Student: The target is RPABC3, a subunit shared by eukaryotic RNA polymerases I, II and III. The site mixes greasy side chains with charged ones, so how can a nanobody cover the former without stranding the latter away from water?

The target sequence is: MSLPSCLFEDRFVINSVDSGKFDRIGRIRGRSVGFDADLILDINNELFPVREKESLYIGLSSQVSVNPNDIVWDNSGPQTLMDQYDYVMYGKIYRVEEKQSDRRSLYASFGGLLMSLTADKNLVGDFSLDMRLYCLVRRSEDII

The starting nanobody is: EVQLVESGGGLVQAGGSLRLSCVASGITISNRMMAWYRQPPGNERDWVATIYNDKIAYADSVKGRFTVSRDNAKNTLYLQMNSLEPEDTATYYCWDVAFDIWGQGTLVTVSS

Here is the predicted structure of the unmutated complex.
Amino acid sequence: MSLPSCLFEDRFVINSVDSGKFDRIGRIRGRSVGFDADLILDINNELFPVREKESLYIGLSSQVSVNPNDIVWDNSGPQTLMDQYDYVMYGKIYRVEEKQSDRRSLYASFGGLLMSLTADKNLVGDFSLDMRLYCLVRRSEDII
Amino acid sequence: EVQLVESGGGLVQAGGSLRLSCVASGITISNRMMAWYRQPPGNERDWVATIYNDKIAYADSVKGRFTVSRDNAKNTLYLQMNSLEPEDTATYYCWDVAFDIWGQGTLVTVSS
């Protein structure tokens, strides 16, 4: 049993979090440390509160298992990619935009929670319009 | 226990070359997100390069001079450094990005 690789993953340092006192949605902004990507992401702030200067490991994948019918119920390791993360959203890419300096922006919606990811086009070339997508998030303190 | 051990640093004249190694134990690093960082004397760590699967990115200051590669059979990450400049003087670290695990570093000194 093998787990699929994410199409993109990196560690992001969060430099701003925008939310109101009565708003269940937090908009986080960060820059990644591996591939120098820029992220804006809406999160359910009630389920997964995020603070400035926090480090988050974020993966984007079209699949969480190679074959869902082959999931084995045992405790030898993770059964899907979701088992490795603390917070998971599922949605769709609704816009792909070419930027200057060979960068590309991906825009996704996860049930109305929005994401934009901007990175070098060679790092995000596997994403396409209308692609279904998991956004998988964990805190650095929740390592394996 | 997961450990990363860098080696291959040393003193080199400007224009010279060095190859750094980062040997991993306790994990298999194939297809993992791995990075090289460097810390110049008296300064903060600066990003050098990152590899994930078949994707590699480099800092602008090292593009065309440095090359990252991985030997899965030896569980080793490499940094080939060519055309070295005195500004490349630093302690070089490898980093497992997902586990947030650093090696101890290897010192590179580039003399003019």
């Amino acid at each position: 049993m093998s787990l699929p690789s994410c199409l993109f993953e990196d560690r992001f340092v969060i430099n701003s979090v925008d939310s109101g006192k009565f708003d269940r949605i937090g908009r986080i902004r960060g820059r990644s440390v591996g591939f120098d990507a820029d992220l804006i992401l809406d999160i359910n702030n009630e389920l997964f509160p995020v603070r400035e200067k926090e480090s988050l490991y974020i993966g984007l994948s079209s699949q969480v298992s190679v074959n869902p019918n082959d999931i084995v119920w045992d405790n030898s390791g993770p059964q899907t990619l979701m088992d490795q993360y603390d917070y998971v959203m599922y949605g769709k890419i609704y816009r792909v935009e070419e930027k200057q300096s060979d960068r590309r922006s991906l825009y996704a919606s996860f049930g109305g929670l929005l994401m934009s990811l901007t990175a070098d086009k060679n790092l995000v070339g596997d994403f396409s319009l209308d692609m279904r997508l998991y956004c998988l998030v964990r805190r650095s303190e929740d390592i394996i | 226990e997961v450990q990363l051990v860098e080696s291959g640093g040393g003193l080199v004249q400007a224009g010279g070359s060095l190859r750094l190694s980062c040997v991993a134990s306790g994990i298999t690093i194939s297809n993992r997100m791995m990075a090289w960082y460097r810390q110049p004397p008296g300064n903060e760590r600066d990003w050098v390069a990152t590899i994930y699967n078949d994707k590699i990115a480099y800092a602008d200051s090292v593009k065309g001079r440095f090359t990252v590669s991985r030997d899965n059979a030896k569980n080793t990450l490499y940094l080939q450094m060519n055309s070295l400049e005195p500004e490349d003087t630093a302690t070089y670290y490898c980093w497992d990005v997902a586990f947030d695990i650093w090696g101890q570093g290897t010192l590179v000194t580039v003399s003019s």

Tutor: It needs both close packing and polar partners. Numbering sequentially along each chain, binder M33, T50, Y52 and A57 surround target F35. Binder K55 forms a salt bridge with target D126, and the CDR3 backbone hydrogen-bonds to target R11 and R138. Every structure and binding effect here is computed, not measured. Each variant is compared with the reference, the best design so far.

Student: What does M33R+N53V do?

Tutor: It is predicted to bind far more weakly. Binder M33 lies against target E9, D10, G34, F35 and Y57, while N53 only grazes target S5 and C6. The variant has no reliable placement. Arginine may be costly to bury among those rings, but the swaps cannot be judged separately.

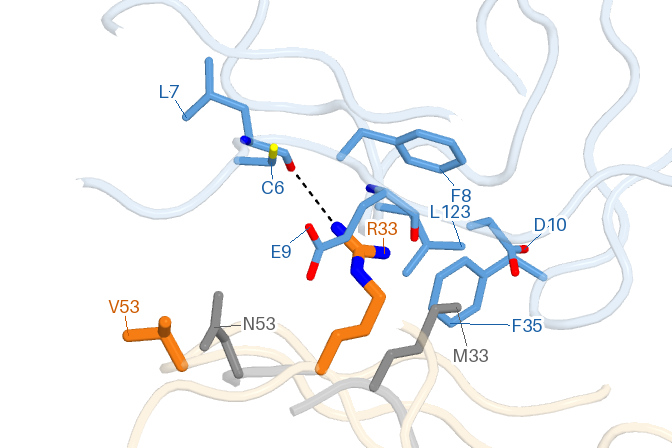
M33R+N53V near target C6, E9, D10 and F35, with old side chains gray, new ones orange and target residues blue. In every panel, a dashed line is a polar contact in that particular model; only those that persist from model to model count as bonds in the text.

Student: How about N53H+A57L?

Tutor: Predicted binding is greatly reduced. H53 gains a hydrogen bond to target S5, and L57 reaches target D120 as well as F35. However, binder M33 and W47 lose their packing and hydrogen bond, respectively, with target G34. The added bulk may shift the binder off that loop.

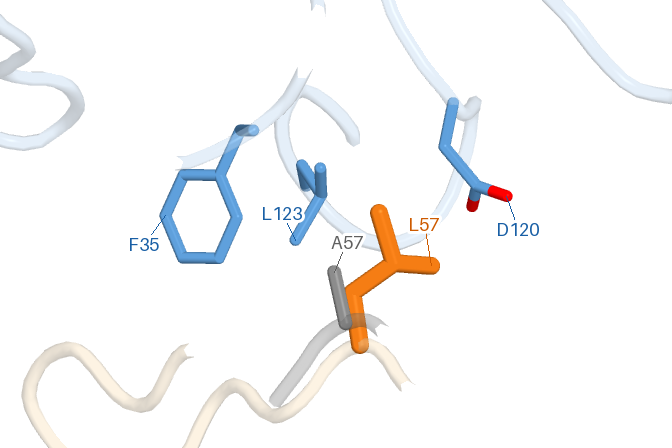
A57L with target F35, D120 and L123.

Student: And K55R?

Tutor: It underperforms badly in silico. The lysine pairs with target D126 and hydrogen-bonds to the backbone of target L7 and L123. With arginine, the binding geometry is uncertain. The charge is the same, so perhaps the broad guanidinium cannot fit where a compact ammonium does.

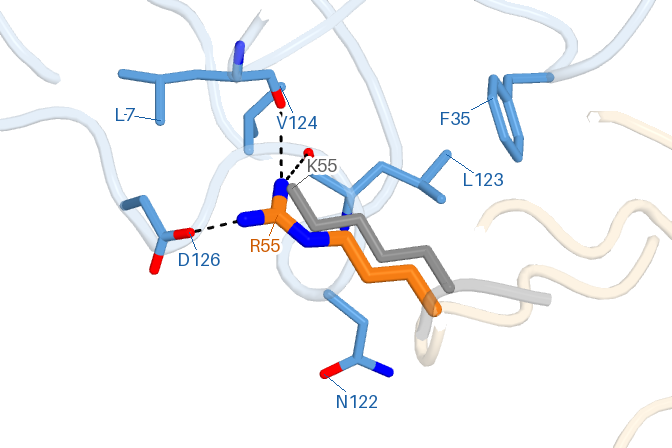
K55R with target L7, L123 and D126.

Student: What happens with V97A, in CDR3?

Tutor: That swap is expected to hurt severely. V97 hydrogen-bonds to target R11 through its backbone, which alanine could also do, yet no dependable complex emerges. The contacts do not explain this; the larger side chain may support the loop's shape.

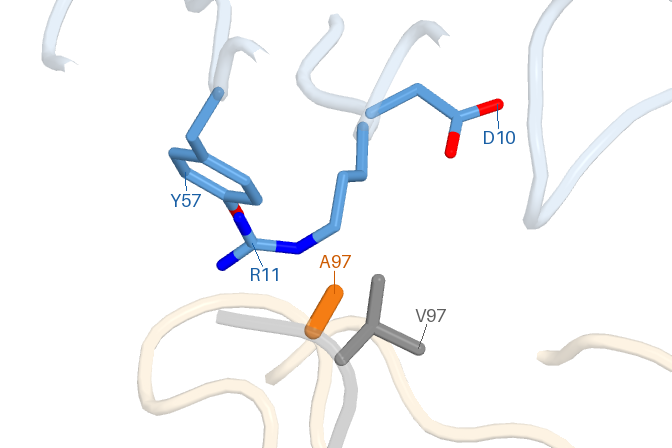
V97A with target D10, R11 and Y57.

Student: What about M33L+Y52F?

Tutor: It is predicted to bind more tightly and becomes the reference. In CDR1, L33 still meets target D10, F35 and Y57, though no longer E9 or G34. In CDR2, F52 gives up tyrosine's hydrogen bonds to target C6 and E9 but rests against C6, F8, E9 and F35. Nonpolar fit may matter more here than those bonds, although neither swap is isolated.

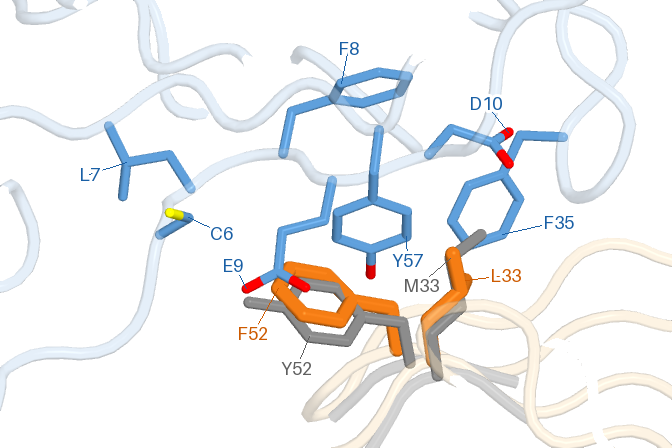
M33L+Y52F with target C6, F8, E9, D10, F35 and Y57.

Student: Suppose those two trade places, as L33F+F52L?

Tutor: The result is far inferior by the score. Both reference residues touch target F35, and after the exchange the binder cannot be placed with confidence. Composition is identical, which suggests that shape at each position matters beyond overall greasiness.

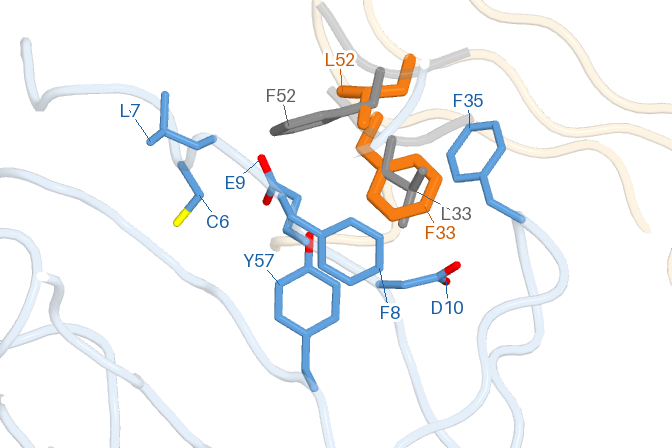
L33F+F52L with target F8, E9, F35 and Y57.

Student: And L33D?

Tutor: Predicted binding is sharply reduced, and the new contacts are uncertain. Leucine sits against target F35, Y57 and D10. Aspartate would offer the rings less nonpolar surface and bring a negative charge beside another.

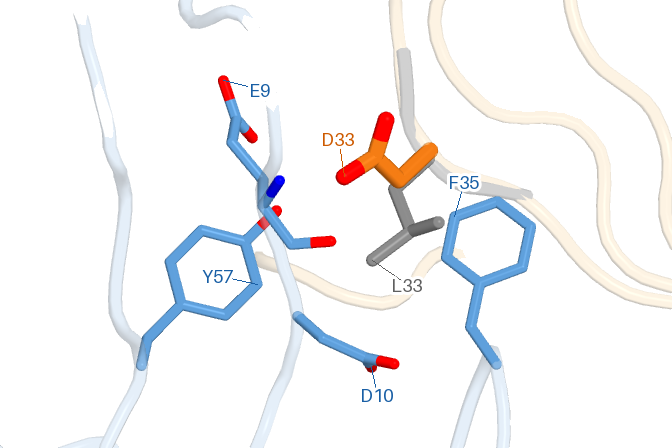
L33D, laid onto the reference pose, with target E9, D10, F35 and Y57.

Student: How does I51P+A57L fare?

Tutor: It underperforms heavily in silico, with no trustworthy docked arrangement. Binder I51 only brushes target F35, while A57 nestles against target F35 and L123. Proline could distort CDR2, and leucine could crowd the interface. Both variants containing A57L fare poorly, but neither tests it alone.

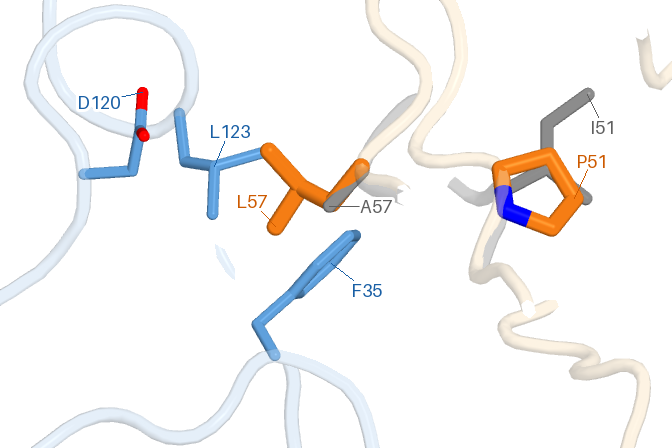
I51P+A57L, laid onto the reference pose, with target F35, D120 and L123.

Student: What of T50N+D100E?

Tutor: This pair is expected to hurt greatly. Binder T50 hydrogen-bonds to the backbone of target G34 and touches F35, while D100 leans on target R11. The variant's contacts cannot be assigned reliably, and either swap could be responsible.

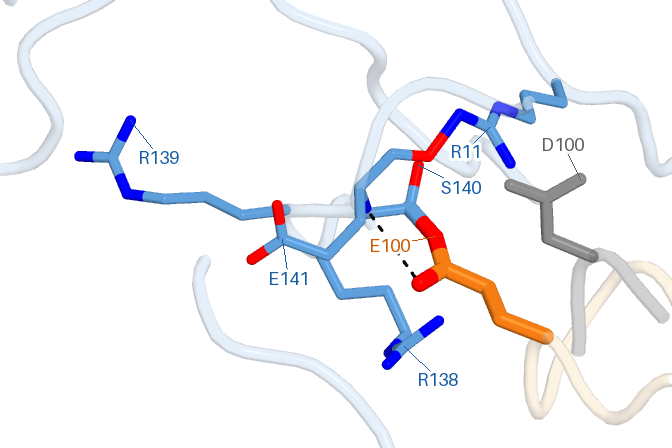
D100E with target R11, R138 and E141.

Student: And T50F by itself?

Tutor: It is predicted to bind much more weakly, and its position on the target is unresolved. Phenylalanine has no hydroxyl to offer target G34, and its ring is probably too large for threonine's space.

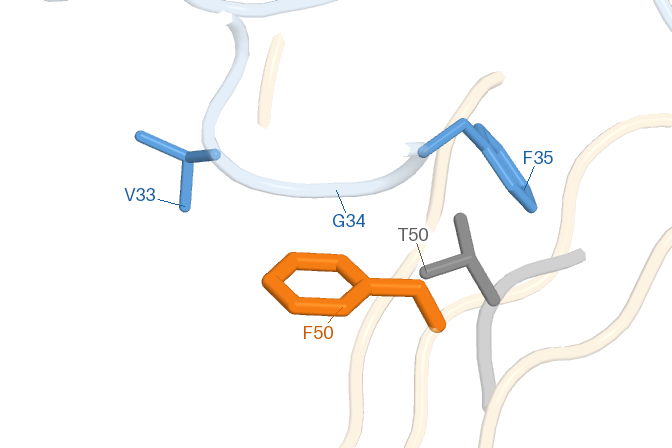
T50F with target V33, G34 and F35.

Student: What does N53R+F99N give?

Tutor: Predicted binding is improved, so both swaps join the reference. The old residues make only glancing contact. Now R53 hydrogen-bonds to the backbone of target C6, while N99 touches target I143 and bonds to the backbone of I144. Either or both may help by engaging available backbone near the target's ends.

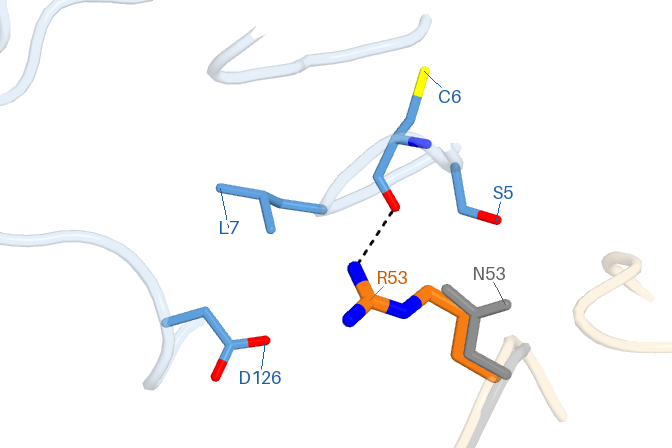
N53R with target S5, C6, L7 and D126.

Student: How about N31Y+N99L?

Tutor: It is inferior by the score. Binder N31 skims target S5, whereas Y31 reaches target M1. L99 loses the contacts with target I143 and I144 and scarcely meets R11. Losing that hydrogen bond may be the cost, though Y31 could contribute.

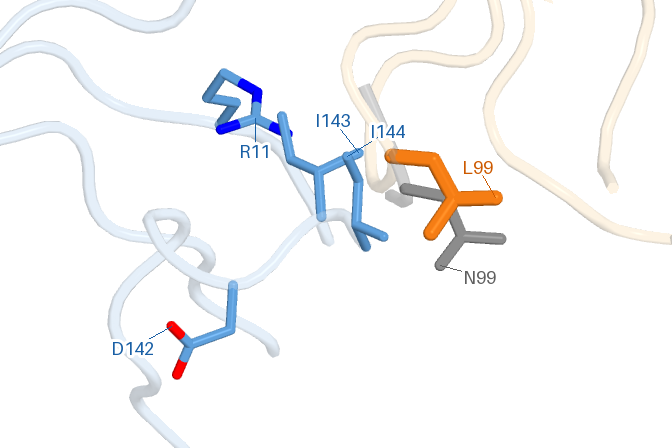
N99L with target R11, I143 and I144.

Student: And I51P+R53Y?

Tutor: Predicted binding is reduced by a wide margin. P51 makes no consistent target contact, and Y53 bonds to target S5 in place of C6. Binder F52 also loses target C6, although K55 gains a hydrogen bond to target L123. CDR2 may be rearranging, with either swap a possible cause.

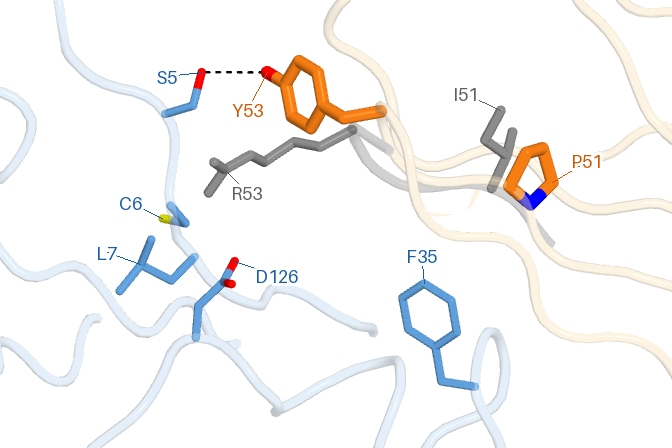
I51P+R53Y with target S5, C6 and F35.

Student: What does F52M do?

Tutor: It is predicted to bind more weakly. Methionine keeps target F8, E9 and F35 but loses C6. Binder L33 gains contact with target E9, and R53 a salt bridge with target D126, yet these apparently do not compensate. A flat ring probably fills this spot better than a flexible chain.

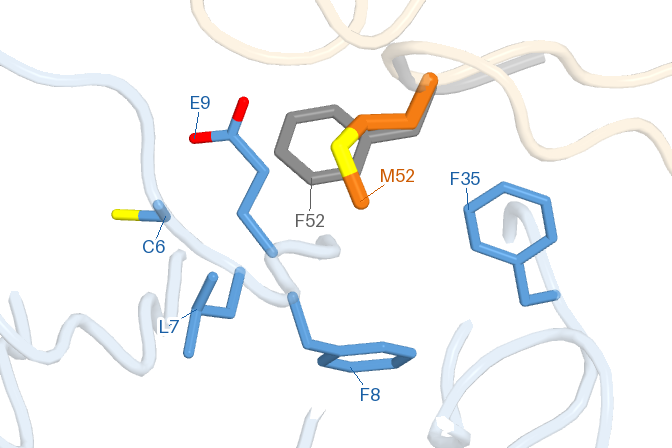
F52M with target C6, F8, E9 and F35.

Student: And V97L?

Tutor: It outperforms the reference in silico and is kept. L97 retains the backbone hydrogen bond to target R11 and adds contact with target V33. With alanine far behind valine, and leucine ahead, nonpolar reach seems useful here.

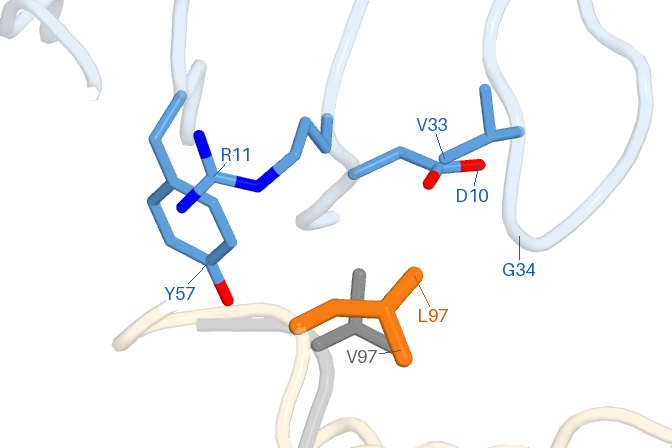
V97L with target R11, V33 and Y57.

Student: Which design is best overall?

Tutor: The one carrying M33L+Y52F+N53R+V97L+F99N. It is far superior to the start by the score, and its interface is modelled with confidence.

Its sequence is: EVQLVESGGGLVQAGGSLRLSCVASGITISNRLMAWYRQPPGNERDWVATIFRDKIAYADSVKGRFTVSRDNAKNTLYLQMNSLEPEDTATYYCWDLANDIWGQGTLVTVSS

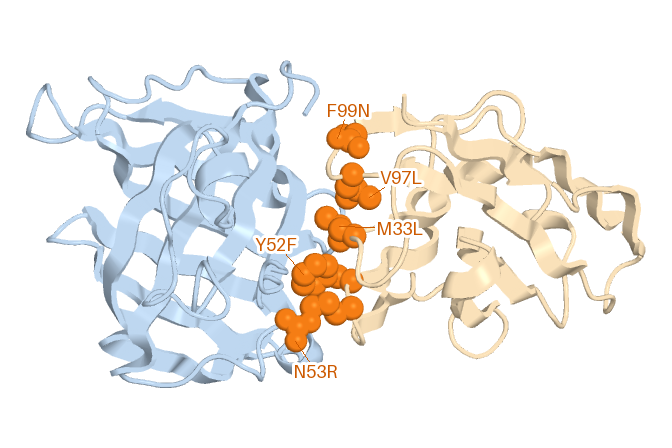
The whole final complex, with the target pale blue, the binder pale orange and side chains that differ from the start as orange spheres.

Student: So what does this target want from a binder?

Tutor: The predictions favor a snug, largely nonpolar cluster around target F35: leucine at binder position 33, phenylalanine at 52, a small threonine at 50 bonding to target G34, and probably alanine at 57. Binder framework residues Y37 and W47 hold the backbone of target V33 and G34, and binder W95 covers target R11 and V33, though no variant tests these three.

Around that core, they favor lysine at 55 for target D126, and leucine at 97 to reach target V33 while the CDR3 backbone engages target R11 and R138. Arginine at 53 and asparagine at 99 are favored as a pair, but only R53 remains among the final interface contacts.

They argue against aspartate at 33, a bulky ring at 50, methionine at 52, arginine at 55 and alanine at 97. Arginine or phenylalanine at 33, proline at 51 and leucine at 57 are suspect too, although that evidence comes only from paired swaps.